# Reading an antibody interface on an Aquimarina T9SS sorting domain

The binder covered a largely polar patch of strands and loops, where a pair of glutamates lay near an exposed lysine. The target was a T9SS type A sorting domain-containing protein from Aquimarina sp. RZ0, possibly just one domain of it, and the binder was an antibody Fv. Nothing was measured in a lab: all structures and outcomes here were computed.

Target: MLMFVLYIIDNNDTFDGINIYPNPIISTISISLEEINDSSVQIMNIIGNVIIDKKMESKMTHIDLQDMPKGMYLMRIRSNNKTVIKKVIKE

Starting Fv: VH: EVQLVESGGGLVKPGGSLKLSCAASGFTFSKYSMSWVRQTPEKRLELVAHIIRSGGNTYYPDTVKGRFTISRDNAKNTLYLQMSSLKSEDTAMYYCTRNDFKIQAMDYWGQGTTLTVSS VL: DIVMTQSHKFMSTSVGDRVSITCKASQDIGKQLAWYQQRPGQSPKLLIYSASSRYTGVPDRFTGSGSGTDFTFTISSVQAEDLAVYYCQQNYSNDETFGGGTKLEIK

Computed backbone of the complex, before any changes:
């Protein structure tokens, strides 16, 4: 987790065309992109295990997290040969 | 106050070229993707070009791909559309639009500039 | 390409009436649809995004509904200034295609 957070801070310029909401997450998280170009999203627990791995088919993706335990997760988004990791909180 | 002001429209013969400009003010230009949308004499709206915030990627529909080039200069707050190999069906009002990808909509439109392609 | 169809090119109504304009997508686009108003002599203006969300400053008489392929834009009590052409637009894909527009005439 710390390495991923430091990576985002150190590489904040790798991908900035993403909007993620709501955070904290109640049930569904939404991801909005400037464009679709070989785009995908992963959600990982704090240990780094991938829980969700989804190809993004449109400029707007909705992921249902209603059944996930409350806590902190990492979201990795790949698009346009760039990667961003964001911290998200499930309540 | 958000403003988008298009310029550079005019009368051009088929096969000709023209470059449109859009001057942006009242917002942080580099934080928004931008598009050109044209409105034909029949009042149809068509996206003709899209550019992401950095300028690194663009999109064109097949009707203009290879003939139109969108670009932006974030230091000058200006969006451009270079048009070449113009056809009569390119006759339209050309709008500069600001795209808010968080809501996935074109939330501000300029007043437009008219291109007429006629022999 | 995703084709957006507004089946009625023209609609006539009276002040105070309720009017609904329809838009159909050629494939499931979820709620990735916007509505624009273009008054005579003016540029288009965003009214509704995400199928049903009202943009800032838009009066509450304007509403949107639907998901998937079938979408509806409703004016609950038409006013004289609502004379305009109304366009839907999909933003599911990069091509972001528009419907053909529906001109609302106020009697």
């Amino acid at each position: 987790m710390l390495m991923f957070v430091l990576y985002i801070i150190d590489n904040n310029d790798t991908f900035d065309g993403i909007n993620i909401y709501p955070n904290p997450i109640i049930s569904t998280i939404s991801i909005s992109l400037e464009e679709i170009n070989d785009s995908s999203v992963q959600i990982m627990n704090i240990i780094g295990n991938v829980i969700i791995d989804k190809k993004m088919e449109s400029k707007m993706t909705h992921i249902d997290l209603q059944d996930m335990p409350k806590g902190m997760y990492l979201m990795r988004i790949r698009s346009n040969n760039k990667t961003v990791i964001k911290k998200v909180i499930k309540e | 106050e958000v403003q988008l002001v298009e310029s550079g429209g005019g009368l051009v013969k088929p096969g000709g070229s023209l470059k449109l400009s859009c001057a942006a003010s009242g917002f942080t230009f580099s934080k928004y993707s931008m598009s050109w949308v044209r409105q034909t004499p029949e009042k149809r709206l068509e996206l003709v070009a899209h550019i992401i915030r950095s300028g690194g990627n663009t999109y064109y529909p097949d009707t203009v791909k290879g003939r139109f080039t969108i670009s932006r200069d974030n230091a000058k707050n200006t969006l451009y559309l270079q048009m070449s190999s113009l056809k009569s069906e390119d006759t339209a009002m050309y709008y500069c639009t600001r795209n808010d990808f968080k809501i996935q909509a074109m939330d501000y439109w300029g007043q437009g500039t008219t291109l007429t392609v006629s022999s | 390409d995703i084709v957006m169809t507004q089946s009625h090119k023209f609609m006539s109504t009276s002040v105070g009436d309720r009017v609904s304009i329809t838009c159909k997508a050629s494939q499931d686009i979820g709620k990735q649809l916007a509505w624009y108003q273009q008054r005579p002599g003016q540029s288009p203006k965003l009214l509704i995004y995400s199928a049903s969300s009202r943009y800032t400053g838009v009066p509450d008489r304007f509403t949107g509904s639907g998901s998937g392929t079938d979408f509806t834009f409703t004016i609950s009590s038409v006013q004289a200034e609502d004379l305009a052409v109304y366009y839907c637009q999909q933003n599911y894909s990069n091509d972001e295609t528009f419907g053909g527009g529906t001109k609302l005439e106020i009697k």

H: and L: mark the binder's heavy and light chains, numbered sequentially along each, and unprefixed residues belong to the target. Initially, CDR-H2 met E34 and E35, CDR-H3 lay across N19 and S32 to E34, and the light chain contacted I36 and S58 to M60. Each variant was built on and compared with the template, meaning the best design so far.

## 1. H:K102R

Our model suggested that H:K102R did not appreciably affect recognition of the target. Lysine at this CDR-H3 position rested against N19, and arginine did the same. Both are long and positively charged, and the guanidinium group found no additional partner. The template stayed unchanged.

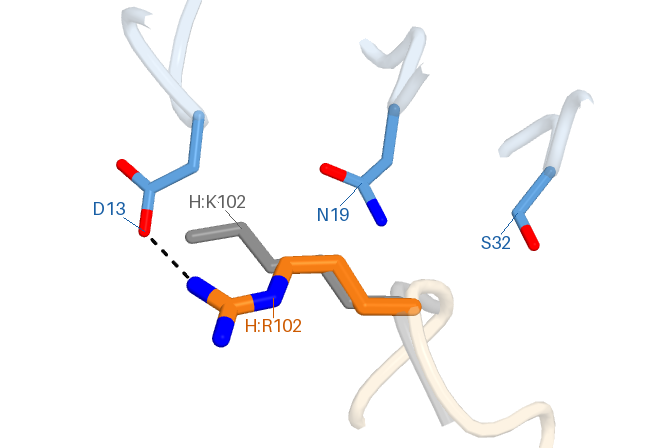
H:K102R near D13, N19 and S32, with the old side chain in gray, the new one in orange and target residues in blue. Dashes in these pictures mark polar contacts in a single prediction; a bond that most other predictions lack is treated as absent in the text.

## 2. H:R53T

The H:R53T mutation was predicted to boost affinity. In CDR-H2, arginine had packed against E34 and formed both a salt bridge and a hydrogen bond from its own backbone. Threonine kept the packing and backbone bond, exchanging the salt bridge for another hydrogen bond. A short hydroxyl side chain could evidently serve E34 in this setting, though the contacts did not explain why it was preferred. This variant became the template.

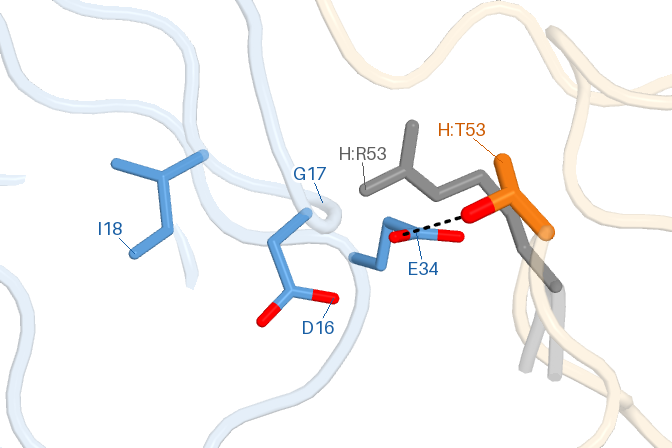
H:R53T with D16, G17, I18 and E34.

## 3. H:H50N, H:Q104W and L:N94I

This variant combined H:H50N, H:Q104W and L:N94I, and was predicted to bind far more loosely than the template. No reliable pose emerged, so only the old contacts could be read. H:H50 had hydrogen-bonded to the backbone of E34, H:Q104 to S32 and the backbones of L33 and K59, and L:N94 to the backbone of I36.

Bulky tryptophan and nonpolar isoleucine would struggle to reproduce those amide bonds, but no single mutation could be blamed. All three were dropped.

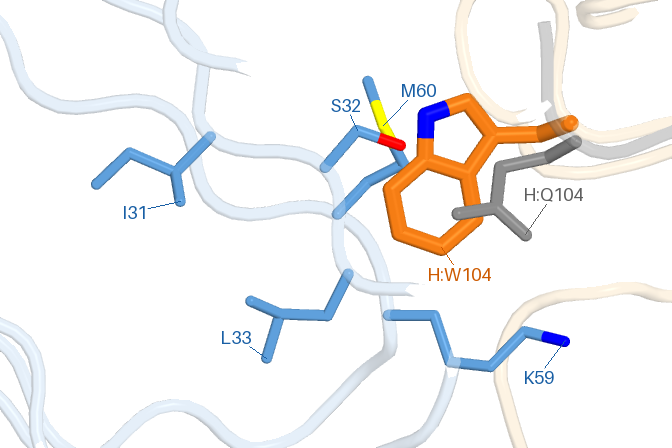
H:Q104W laid onto the earlier design's pose, with I31, S32, L33, K59 and M60.

## 4. H:F101V

Compared with the template, the predicted binding outcome for H:F101V was a wash. The CDR-H3 phenylalanine had touched T14, G17, I18, N19, L33 and E34. Valine gave up T14, G17 and I18 but packed on N19 and S32 to E34, keeping the backbone hydrogen bond to S32. The ring's extra reach therefore seemed dispensable. The template was retained.

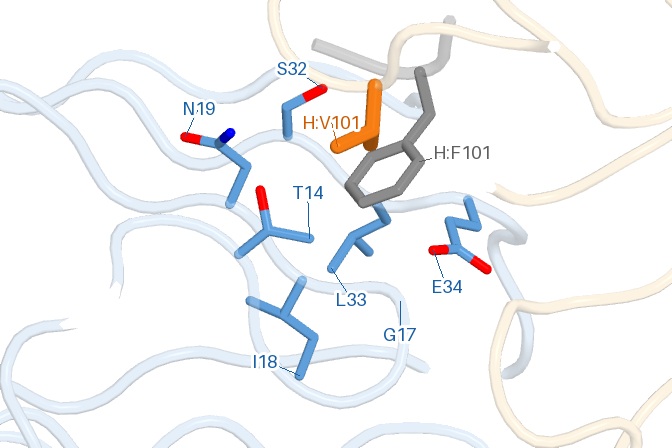
H:F101V among T14, G17, I18, N19, S32, L33 and E34.

## 5. H:N57S, H:Q104R and L:S93Y

With H:N57S, H:Q104R and L:S93Y together, predicted binding went down. H:S57 traded a hydrogen bond with N80 for bonds to E35 and N37, and L:Y93 reached S58. H:R104 still bonded to S32 and L33, but lost the bond to the backbone of K59 and put a positive charge near that lysine.

Elsewhere, H:T53 lost its hydrogen bonds to E34, while H:S33 gained one and L:N91 bonded to K59. Charge repulsion was a plausible cause of the decline, though it was not isolated. None of these mutations was kept.

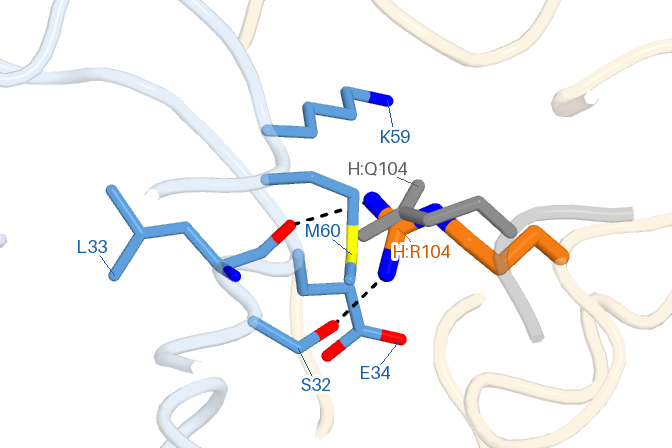
H:Q104R with S32, L33, E34, K59 and M60.

## 6. L:S93D

Our model suggested that L:S93D left recognition about the same. Serine at this CDR-L3 position only grazed K59, as did aspartate. An acid near a lysine can look attractive, but no salt bridge formed. The template did not change.

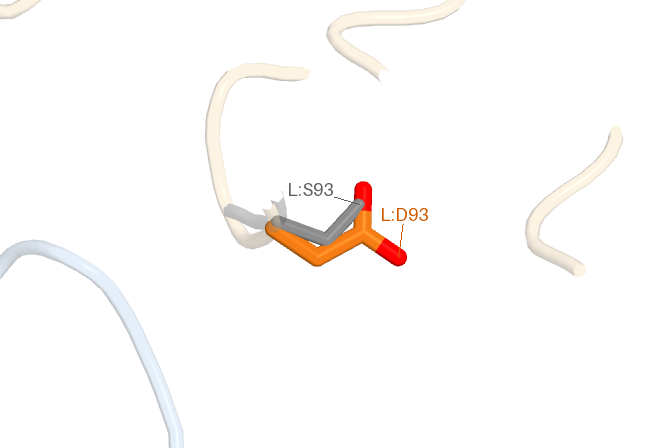
L:S93D, with no target residue close enough to be drawn.

## 7. H:F101V, L:N91S and L:S93D

The combination of H:F101V, L:N91S and L:S93D raised predicted affinity. H:V101 lost the ring's wider contacts but held S32 to E34, while L:S91 and L:D93 made only glancing contact. The additions appeared in CDR-H2, where H:H50 packed on E34 and hydrogen-bonded to E35, and H:N57 packed on N80.

Smaller side chains may have let the Fv settle differently. H:F101V and L:S93D had each been neutral alone, but L:N91S was never tested alone, so its effect could not be separated from cooperation among the three. All three entered the template.

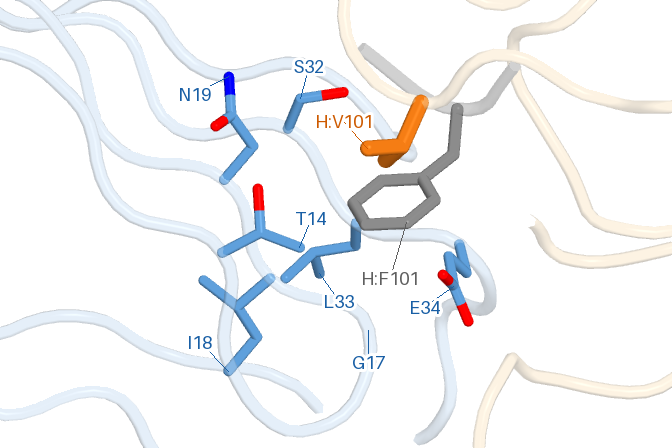
H:F101V with T14, G17, I18, N19, S32, L33 and E34.

## 8. H:K102I

Next came H:K102I, which was modelled as a looser binder than the template. Isoleucine packed on Y21 instead of N19, and H:V101 picked up the N19 contact. H:Q104 also lost its bond to the backbone of K59, though it bonded to that residue in another way. Since arginine had been tolerated, the position seemed to prefer a long, charged side chain to a branched hydrophobe. Lysine stayed.

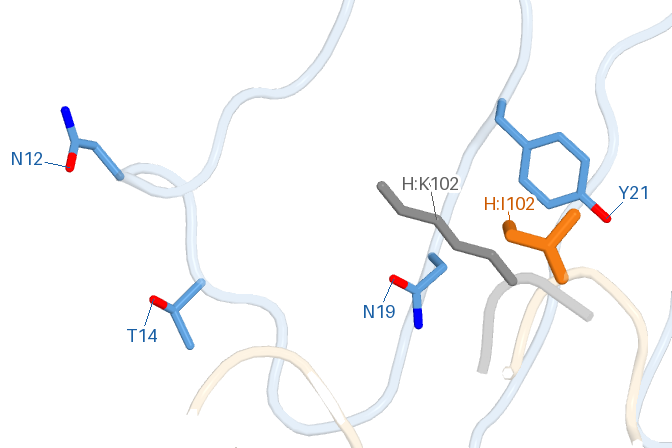
H:K102I near N12, T14, N19 and Y21.

## 9. H:T53R, L:Q32F and L:Y92Q

For H:T53R, L:Q32F and L:Y92Q together, the predicted outcome was a loss against the template. Arginine restored the E34 salt bridge and touched G17. In CDR-L1, phenylalanine kept the packing on M60 but could not replace glutamine's hydrogen bond to S58. L:Q92 retained the backbone bond to K59 and contact with S58, but lost tyrosine's packing on E57.

The light-chain losses may have outweighed the new heavy-chain contacts. The variant was set aside.

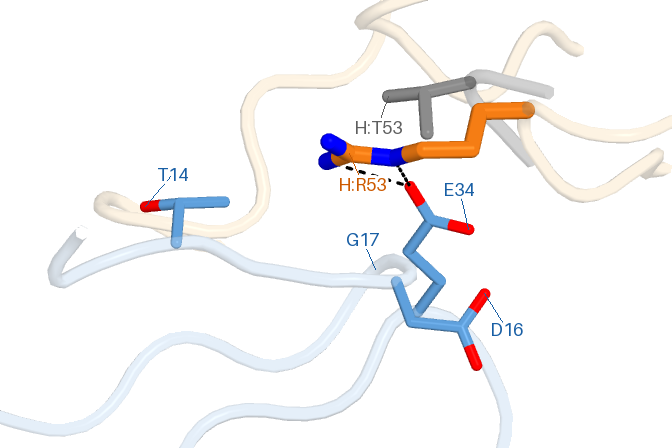
H:T53R with T14, D16, G17 and E34.

## 10. L:E96S

With L:E96S, predicted binding fell sharply, and the complex could no longer be placed with confidence. This CDR-L3 glutamate had packed against K59 and formed a salt bridge with it. Serine has neither the charge nor the reach. Because nothing else was mutated, this was strong evidence that the modelled interface relied on that pairing. Glutamate was retained.

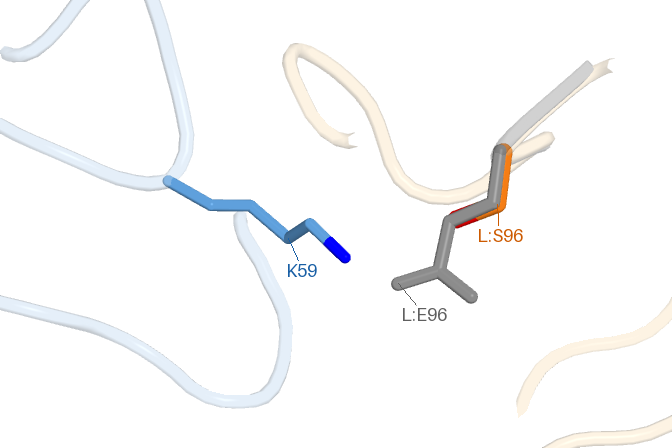
L:E96S laid onto the earlier design's pose, beside K59.

## 11. H:T58A, L:N94H and L:E96D

Our model suggested that H:T58A, L:N94H and L:E96D together hindered recognition. Alanine removed a marginal contact with E35, while histidine preserved asparagine's contacts with E35 and I36. Aspartate kept the K59 salt bridge but lost the packing.

L:D93 gained a backbone bond to K59, but H:S33 and H:H50 lost their packing on E34, and H:H50 its bond to E35. The shorter acid may have shifted the fit, although the other mutations could also have contributed. The template stood.

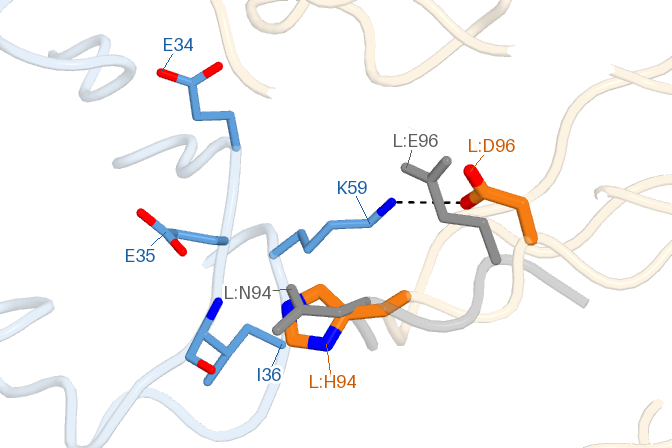
L:N94H and L:E96D with E34, E35, I36 and K59.

## 12. H:K102L, L:Q32K and L:S91N

Together, H:K102L, L:Q32K and L:S91N severely compromised predicted affinity, leaving no dependable pose. H:K102L put another hydrophobe where lysine had met N19. L:Q32K replaced the amide that bonded to S58 with a positive charge, near the loop carrying K59. L:S91N undid part of variant 7. Any of these might have contributed, and none was carried forward.

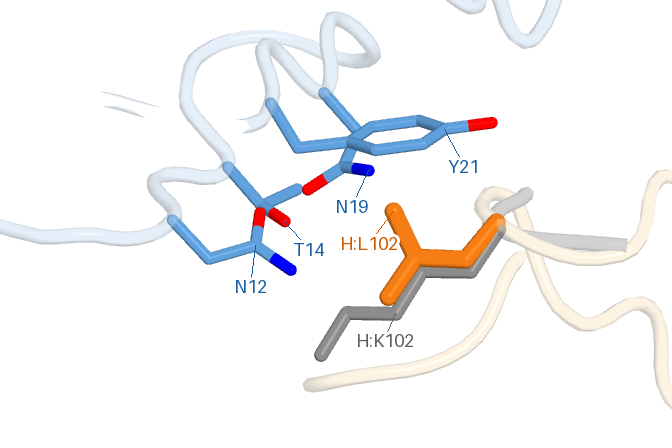
H:K102L laid onto the earlier design's pose, near N12, T14, N19 and Y21.

## 13. H:T53R

Here H:T53R was evaluated alone, and the result was a tighter predicted binder than the template. Threonine had by now retained only its backbone bond to E34. Arginine kept that bond, added the salt bridge, packed on G17 and E34, and hydrogen-bonded to the backbone of D13. H:I52 lost its packing on E34.

This reversed variant 2, but in a different background. The starting arginine had not reached D13 or G17, so the mutations from variant 7 may have positioned it better. The result also pointed to the light-chain mutations as the likely problem in variant 9. This variant became the template.

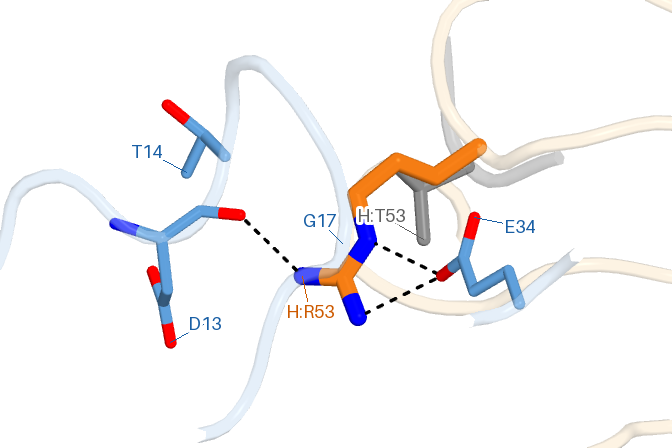
H:T53R with D13, T14, G17 and E34.

## 14. H:K102R

Against the updated template, H:K102R made no real difference to predicted binding. Arginine again simply took over lysine's packing on N19, so the two appeared interchangeable in both backgrounds. Lysine was kept.

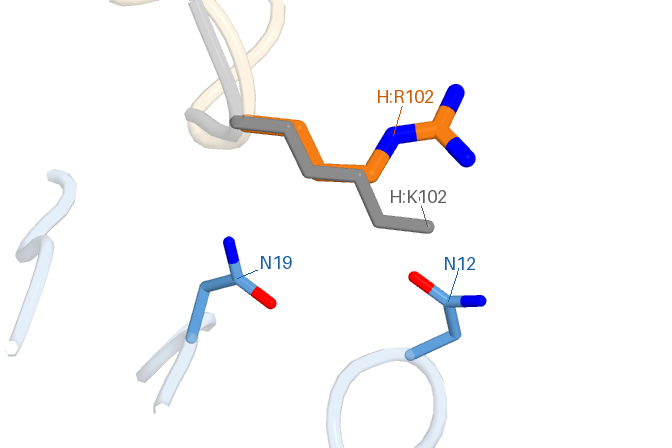
H:K102R near N12 and N19.

## 15. H:G56S

With H:G56S, predicted binding stayed put. The CDR-H2 glycine had no consistent target contact, and serine added a hydrogen bond to K82. However, H:N57 lost its bonds to E35 and N80, and H:Y59 lost its backbone bond to E35. The gain and losses may have cancelled out. The mutation was not adopted.

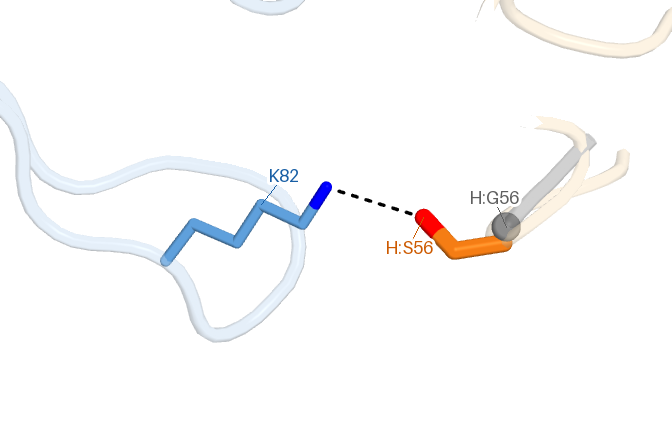
H:G56S beside K82.

## The best design and what the target favored

Variant 13 was the best overall, predicted to bind far better than the starting Fv, with moderate confidence in its interface. Since H:R53 had been restored, it differed from the start only by H:F101V, L:N91S and L:S93D.

Final Fv: VH: EVQLVESGGGLVKPGGSLKLSCAASGFTFSKYSMSWVRQTPEKRLELVAHIIRSGGNTYYPDTVKGRFTISRDNAKNTLYLQMSSLKSEDTAMYYCTRNDVKIQAMDYWGQGTTLTVSS VL: DIVMTQSHKFMSTSVGDRVSITCKASQDIGKQLAWYQQRPGQSPKLLIYSASSRYTGVPDRFTGSGSGTDFTFTISSVQAEDLAVYYCQQSYDNDETFGGGTKLEIK

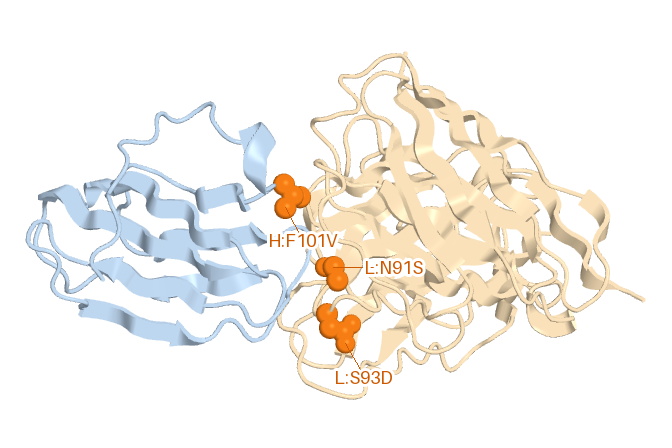
The whole final complex, with the target in pale blue, the binder in pale orange and side chains that differ from the start as orange spheres.

The predictions favored an interface built around K59 and the E34/E35 pair. K59 called most clearly for an acid at L:E96, with glutamate the best-supported choice. On the acidic side, H:H50 and H:N57 supplied hydrogen bonds to E35, and H:R53 paired with E34, although arginine beat threonine only in the later background.

Between these sites, valine was enough at H:V101, and H:K102 could be lysine or arginine. The best design also kept amides at H:Q104, L:Q32 and L:N94 for bonds to S32, S58 and the target's backbone, along with L:Y92 against E57 to K59. Those four were changed only in combinations, so their individual importance was less certain. L:S91 and L:D93 were favored together with H:V101, despite little direct contact.

The predictions argued against removing the charge at L:E96 or putting a branched hydrophobe at H:K102. More tentatively, they disfavored positive charge near K59 and bulky or nonpolar replacements for the hydrogen-bonding amides.